# Reading a nanobody interface with a RelE/ParE family toxin

The starting design is a 116-residue nanobody (VHH), modelled against strands and neighbouring loops of its target, a RelE/ParE family toxin from a Campylobacterota toxin-antitoxin system.

Target sequence: MKIIKNISFDDNLLSILKYISKDSISRAKNFKNQLDKKIKNIPNMPFKARQSIHFNDIFVRDLIFKGYTIPYLIDEDLDVIVILDIFKWQTR

Starting design: QLQLVESGGGLVQAGGSLRLSCTASGSAYIMGWFRQGPGKEREFVAVIWIQFGVTYYVDSVKGRFTISRDNAKNTLYLQMNSLKSEDTAVYYCAATVRPNSHLYYWGKGTRVTVSS

Computed backbone of the complex, before any changes:
């Protein structure tokens, strides 16, 4: 499965990394590296994460990482994972 | 049953631009474009997941083609810039109405010819 990232995810991740960087650049780099590994692993068990509480769609799952929610879409017809967003305990 | 009607095909010189349109008779979950060049199999070009506004393109058209949608008219667009002779094909609009249904609806196609 190919991984596609929505622009909302890229933009929000950049904002989160800037926030963490104010405390420590090293912690921001580690946060990104660990998140990248988690996202890269999604195709191994796409349905492992629970169904998203923010969407009414069984194919949208919520990956939880360090208190952040990363909703993603499983599209089996196109053989892709779409990373939709990243946010912290917020209703969309 | 979802019906799809394409338009906008034609003859254009290399380096030129065309805009394709596809009007759908109802709501879709995914809409997109596929193409079939002379002697080739049908290939993916671009799609949009309607609910999420996420787009995805085959690498050979990235930066040259833009997919967009007019919600009020139920119309999908493909803006094709910097056209190359290899873009010559019949372009088909495609859609599905449910996630992961494995059922796609197809238009009849519109021909694009890029002359060198």
């Amino acid at each position: 499965m190919k991984i596609i990232k929505n622009i909302s995810f890229d933009d929000n991740l950049l904002s989160i990394l800037k926030y963490i960087s104010k405390d420590s650049i090293s912690r921001a780099k580690n946060f990104k590296n660990q998140l990248d590994k988690k996202i890269k692993n999604i195709p191994n068990m796409p349905f492992k994460a629970r169904q998203s509480i923010h969407f009414n769609d069984i194919f949208v799952r919520d990956l939880i990482f360090k208190g952040y929610t990363i909703p993603y879409l499983i599209d089996e017809d196109l053989d892709v994972i779409v990373i939709l967003d990243i946010f912290k305990w917020q209703t969309r | 049953q979802l019906q799809l009607v394409e338009s906008g095909g034609g003859l254009v010189q290399a380096g030129g631009s065309l805009r394709l349109s596809c009007t759908a008779s109802g709501s879709a979950y995914i809409m997109g474009w596929f193409r079939q060049g002379p002697g080739k199999e049908r290939e993916f070009v671009a799609v949009i997941w309607i609910q999420f506004g996420v787009t995805y393109y085959v690498d050979s058209v990235k930066g040259r083609f833009t997919i967009s949608r007019d919600n009020a008219k139920n119309t999908l667009y493909l803006q094709m810039n910097s056209l190359k002779s290899e873009d010559t094909a019949v372009y088909y609009c495609a859609a599905t109405v449910r996630p992961n249904s494995h059922l796609y609806y197809w238009g009849k196609g519109t021909r694009v010819t890029v002359s060198s």

All structures and outcomes here come from computational prediction, and none is measured. Residues are numbered sequentially along each chain, without an antibody numbering scheme.

The binder's W49 sits centrally, lying against target I4, L73, D75, L78, V80 and V82 and hydrogen bonding to D75. Binder V47, F52, V54 and Y56 cover more of this largely hydrophobic face. In the binder's third hypervariable loop, P99 and N100 rest on target F59, N100 hydrogen bonds to the target backbone, and H102 and Y104 meet target D77.

Each round alters the working design, meaning the best so far, and is compared with it.

## Round 1: W49→Y

W49→Y probably makes no real difference to predicted affinity. Tyrosine keeps the hydrogen bond to target D75 and the packing against L73, D75 and V82, but gives up I4, L78 and V80. Binder V54 picks up target I4, while binder F52 loses target L73. A smaller aromatic donor seems adequate, though W49 stays.

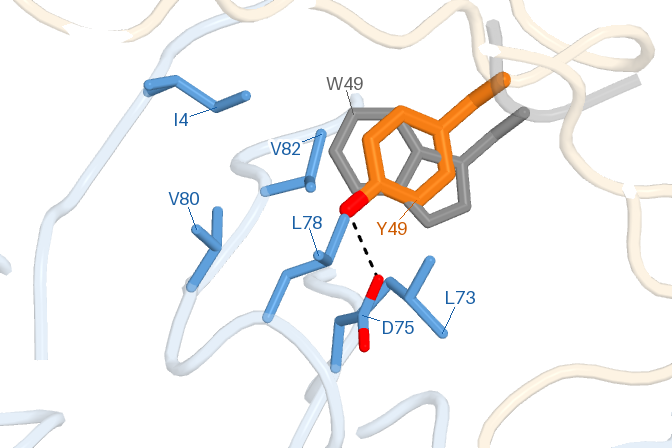
W49→Y beside target I4, L73, D75, L78, V80 and V82, with the old side chain gray, the new one orange and target residues blue. In every panel, a dashed line is a polar contact in that particular model; a bond that most other predictions lack is treated as absent in the text.

## Round 2: V47→M + N100→S

The binder bearing V47→M + N100→S falls far short of the working design in the prediction. Valine touched target L78, and asparagine bonded to the backbone of target I74 and E76. The variant cannot be placed reliably, so its contacts are unknown. Serine may be too short or methionine too long, but their effects cannot be separated.

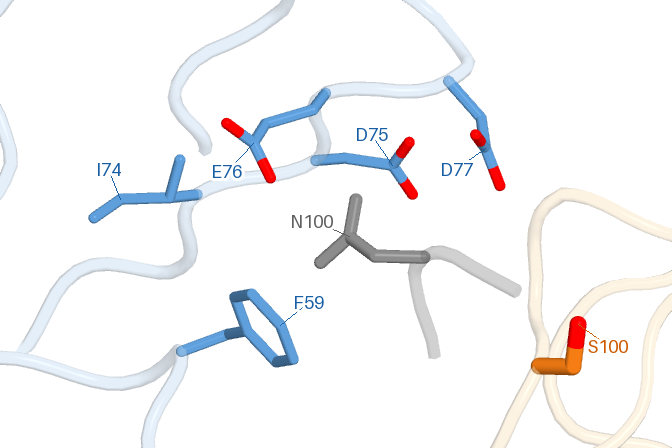
N100→S, overlaid on the earlier pose, with target F59, I74, D75, E76 and D77.

## Round 3: I30→N + V54→S

Carrying I30→N + V54→S, the binder is expected to bind much like the working design. Serine trades valine's packing against target N6 and V82 for a hydrogen bond to N6, while position 30 still only grazes target D75. Binder Y29 gains a hydrogen bond to target D57, and binder F52 reaches target V60. These changes may balance out, and neither substitution is kept.

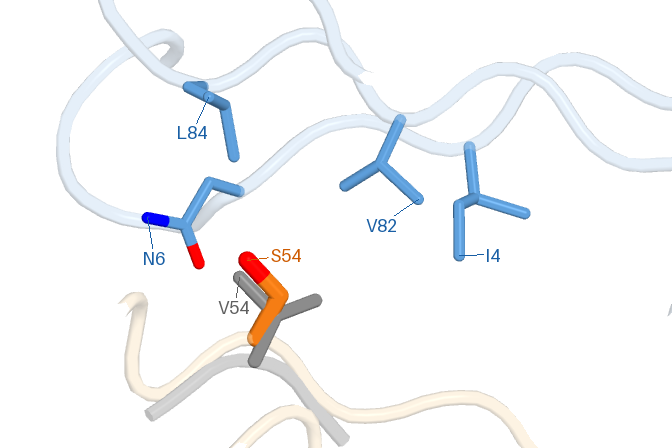
V54→S with target I4, N6, V82 and L84.

## Round 4: F52→I

My read on F52→I is a loss in predicted affinity. Phenylalanine spans target F55, L73 and L84, whereas isoleucine reaches only L84. Hydrophobicity alone appears insufficient here.

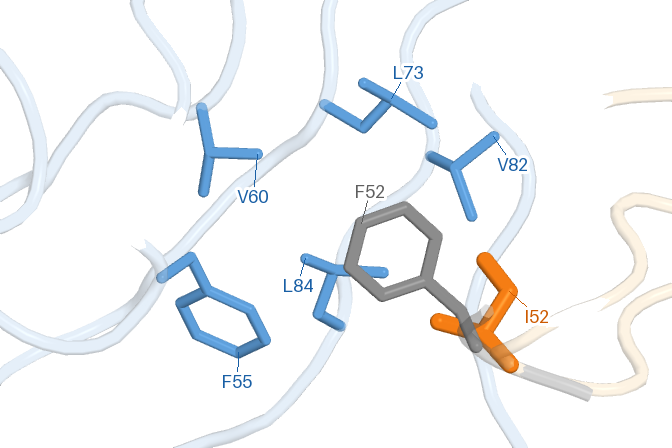
F52→I with target F55, V60, L73, V82 and L84.

## Round 5: F52→L

The binder bearing F52→L is predicted to underperform the working design. Leucine holds on to target F55 and L84 but loses L73. Together with the isoleucine result, this suggests that a broad, flat ring fills the site better than a branched chain.

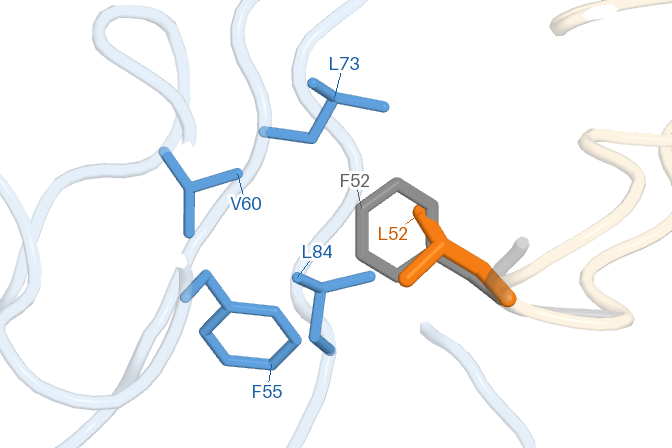
F52→L with target F55, V60, L73 and L84.

## Round 6: N100→H

Carrying N100→H, the binder is expected to bind more weakly. Histidine still lies on target F59, but loses the packing against E76 and the hydrogen bonds to the I74 and E76 backbone. Binder H102 also loses its backbone bond to target D77. Asparagine's compact amide can both donate and accept hydrogen bonds, in a geometry the ring probably cannot copy.

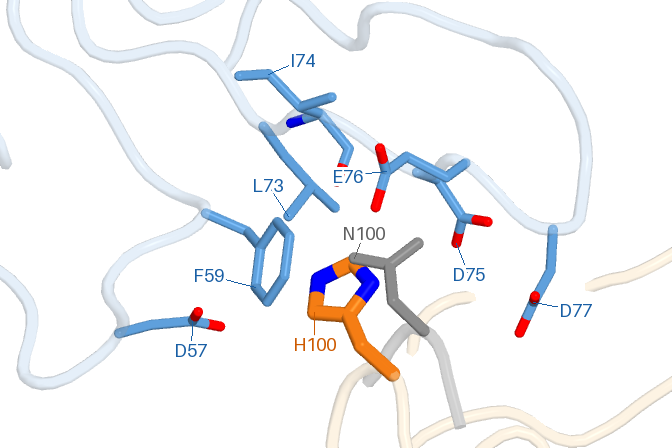
N100→H with target F59, I74, E76, D77 and their neighbours.

## Round 7: R98→L

I read R98→L as no real change in predicted affinity. Neither side chain makes lasting contact with the target, which may be why removing the charge matters so little. R98 stays.

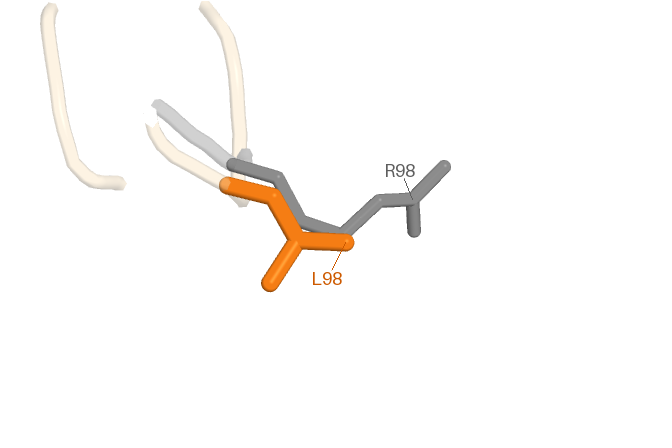
R98→L, with no target residue near enough to draw.

## Round 8: W49→S

The binder bearing W49→S does far worse than the working design in the prediction. Tryptophan covered the central hydrophobic patch and bonded to target D75, whereas the serine variant has no dependable placement. Since tyrosine is tolerated, the position probably needs aromatic bulk, which a hydroxyl alone cannot replace.

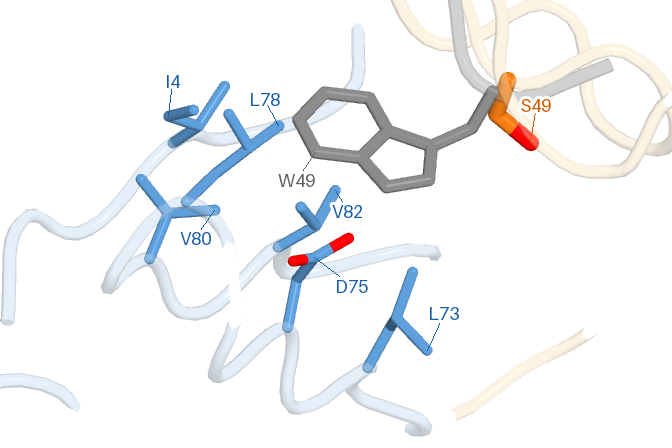
W49→S, overlaid on the earlier pose, with target I4, L73, D75, L78, V80 and V82.

## Round 9: Y29→L + V47→G

Carrying Y29→L + V47→G, the binder is predicted to be much weaker. Tyrosine brushed target D57 and L73, and valine rested on target L78. How the variant sits is uncertain. Glycine could remove packing and loosen the binder's framework, but neither substitution is tested alone.

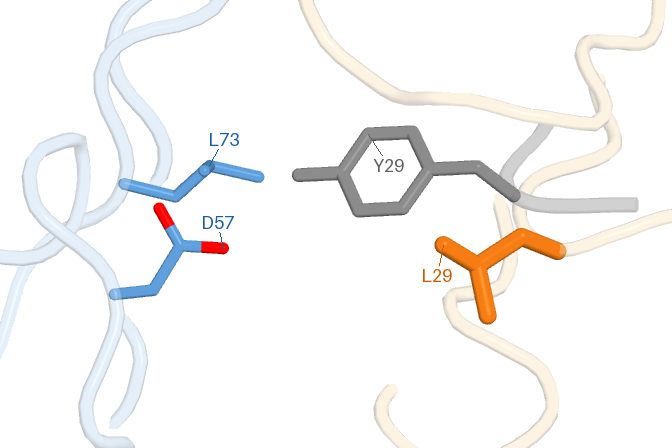
Y29→L with target D57 and L73.

## Round 10: F52→I + S101→H

My read on F52→I + S101→H is a large loss in predicted affinity. No trustworthy arrangement of the complex emerges. Isoleucine alone already sacrifices target F55 and L73. The steeper drop suggests that histidine adds a penalty in this pairing, although the serine it replaces only skimmed target D77.

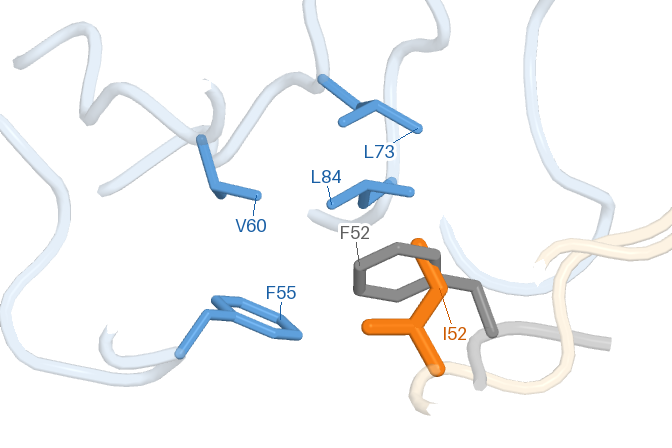
F52→I with target F55, V60, L73 and L84.

## Round 11: P99→L + H102→G

The binder bearing P99→L + H102→G is predicted to outperform the working design. Where proline touched only target F59, leucine also reaches L73 and D75. Glycine gives up histidine's side-chain contacts with target D77 but keeps the backbone hydrogen bond. Binder Y29 gains a bond to target D57, and binder N100 now touches target D75.

Leucine's wider coverage is a plausible cause, though the credit belongs to the pair. Both substitutions enter the working design.

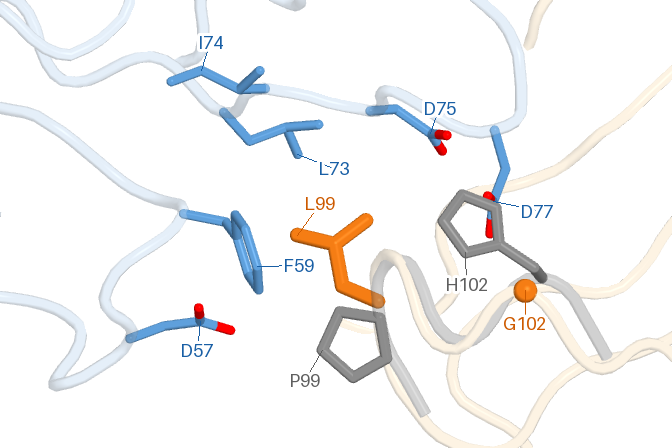
P99→L + H102→G with target D57, F59, L73, I74, D75 and D77.

## Round 12: F52→Y + Y104→R

Carrying F52→Y + Y104→R, the binder is expected to be weaker than the new working design. Tyrosine at 52 retains target F55, L73 and L84, but arginine at 104 loses the packing against target D77 and forms no steady salt bridge. Binder N100 also loses target D75. The cost could come from lost packing, from a hydroxyl in a hydrophobic site, or from both.

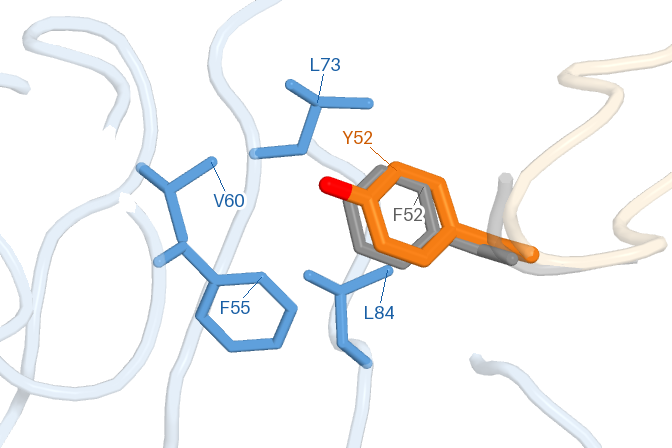
F52→Y with target F55, V60, L73 and L84.

## Round 13: N100→W

I read N100→W as a large drop in predicted affinity. Asparagine fitted against target F59, D75 and E76 while bonding to the backbone, and the tryptophan variant cannot be positioned with confidence. As with histidine, a ring probably cannot reproduce those bonds, and this larger one may also crowd the site.

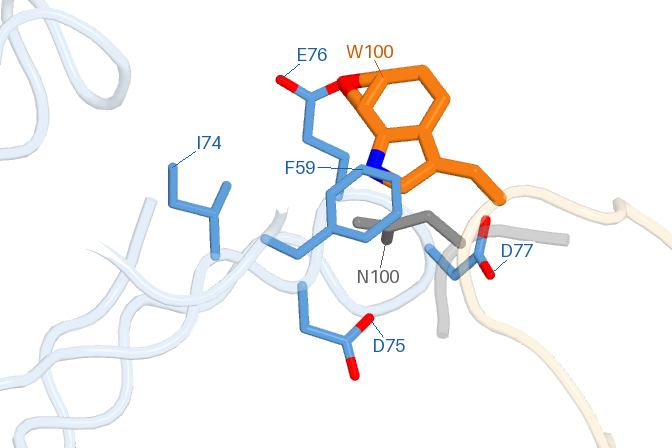
N100→W with target F59, I74, D75, E76 and D77.

## Round 14: S101→T

The binder bearing S101→T performs like the working design in the prediction. Both small hydroxyl side chains only brush target D77, so the added methyl group seems to have little to do. S101 stays.

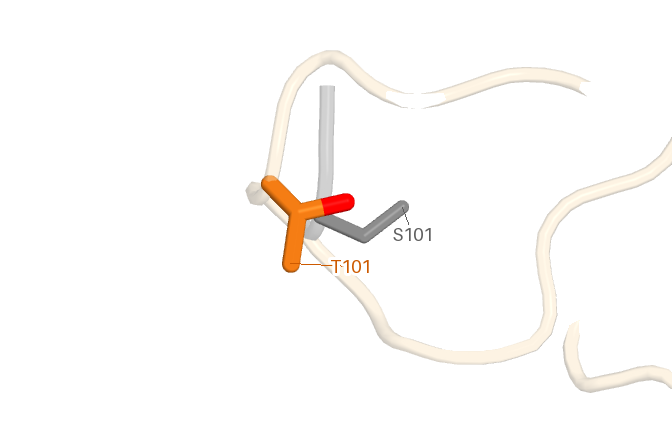
S101→T, with no target residue near enough to draw.

## Round 15: Q51→F

Carrying Q51→F, the binder is expected to bind about as well as before. Phenylalanine settles against target F55, which glutamine scarcely reached. An added contact need not improve a design, and this one is not carried forward.

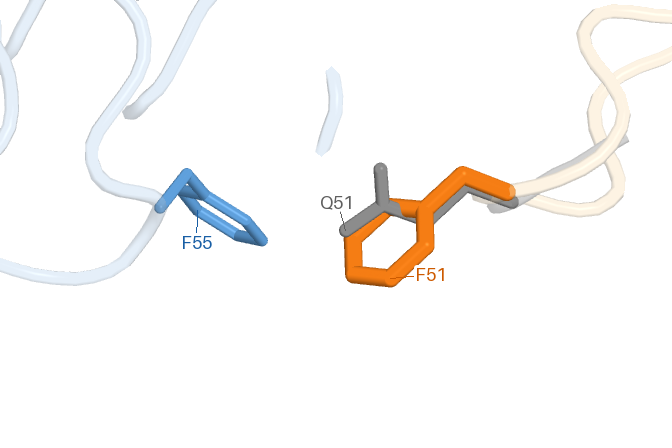
Q51→F with target F55.

## Round 16: V54→L

My read on V54→L is a large loss in predicted affinity. Leucine touches target N6 and V82 just as valine does, so the contacts do not explain the result. Since serine is tolerated in round 3, alongside another substitution, a size limit is one possibility.

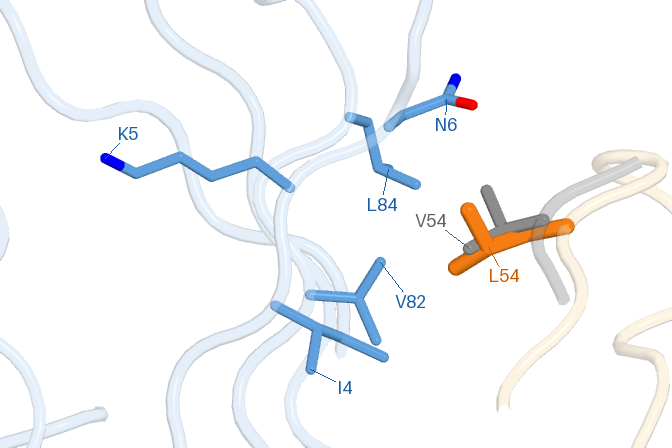
V54→L with target I4, K5, N6, V82 and L84.

## Round 17: Q51→K

The binder bearing Q51→K is predicted to roughly match the working design. Lysine turns a glancing contact with target F55 into a hydrogen bond to its backbone. Binder K62 is no longer near the like-charged target K2, while binder N100 loses target D75. These shifts bring no clear benefit, so Q51 stays.

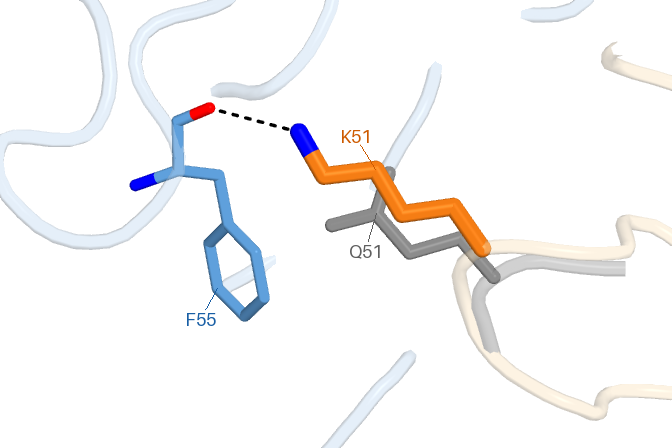
Q51→K with target F55.

## Round 18: I30→S

Carrying I30→S, the binder is predicted to be stronger than the working design. Isoleucine only grazed target D75 and serine makes no steady contact, so the effect is probably indirect.

Binder Y29 now lies against target L73, and binder F44 meets target L78 as binder W49 leaves it. The backbone bond to target D77 passes from binder G102 to N100, which loses target D75. A smaller residue may let its neighbours settle, though asparagine here, paired with V54→S, brings no gain in round 3. I30→S is kept.

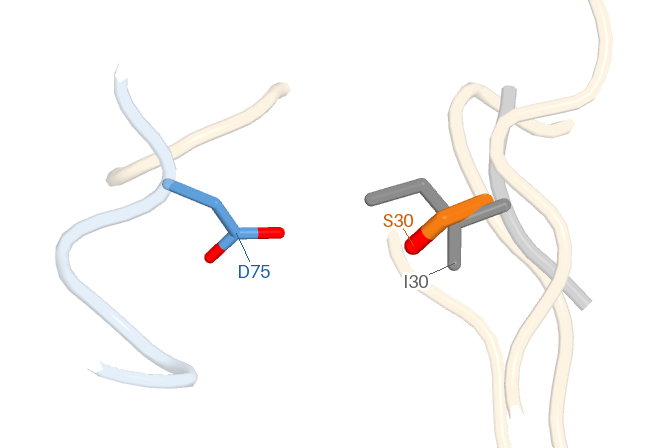
I30→S with target D75.

## The resulting design: I30→S + P99→L + H102→G

The best design overall carries these three substitutions. It is predicted to be far better than the start, and its interface is modelled with confidence.

Final sequence: QLQLVESGGGLVQAGGSLRLSCTASGSAYSMGWFRQGPGKEREFVAVIWIQFGVTYYVDSVKGRFTISRDNAKNTLYLQMNSLKSEDTAVYYCAATVRLNSGLYYWGKGTRVTVSS

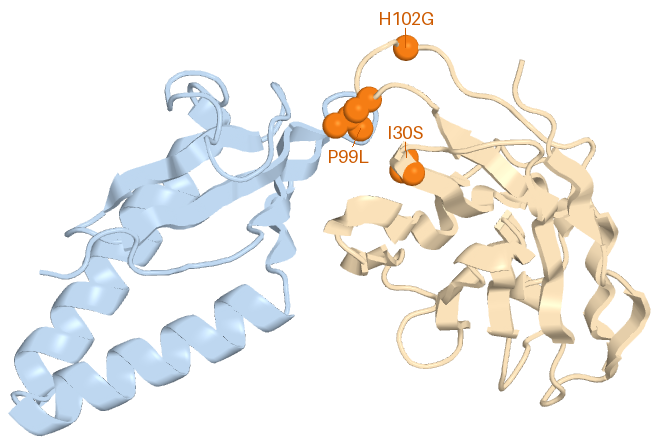
The whole final complex, with the target pale blue, the binder pale orange and the side chains that differ from the start as orange spheres.

## What this target wants from a binder

The predictions favor aromatic cover for the target's hydrophobic face. Binder position 49 suits tryptophan or tyrosine, each able to bond to target D75, and position 52 suits phenylalanine against target F55, L73 and L84. Binder V47, V54, Y56 and Y104 supply the surrounding packing, though only V54 is varied alone.

In the binder's third loop, they favor asparagine at 100 for its bonds to the backbone of target I74 and E76, along with leucine at 99 paired with glycine at 102. Serine is preferred to isoleucine at 30, while positions 51, 98 and 101 tolerate the single substitutions tried.

The predictions argue against serine at 49, branched aliphatic chains at 52, leucine at 54 and rings at 100. Replacing V47 also calls for caution, since both paired variants that do so fare far worse.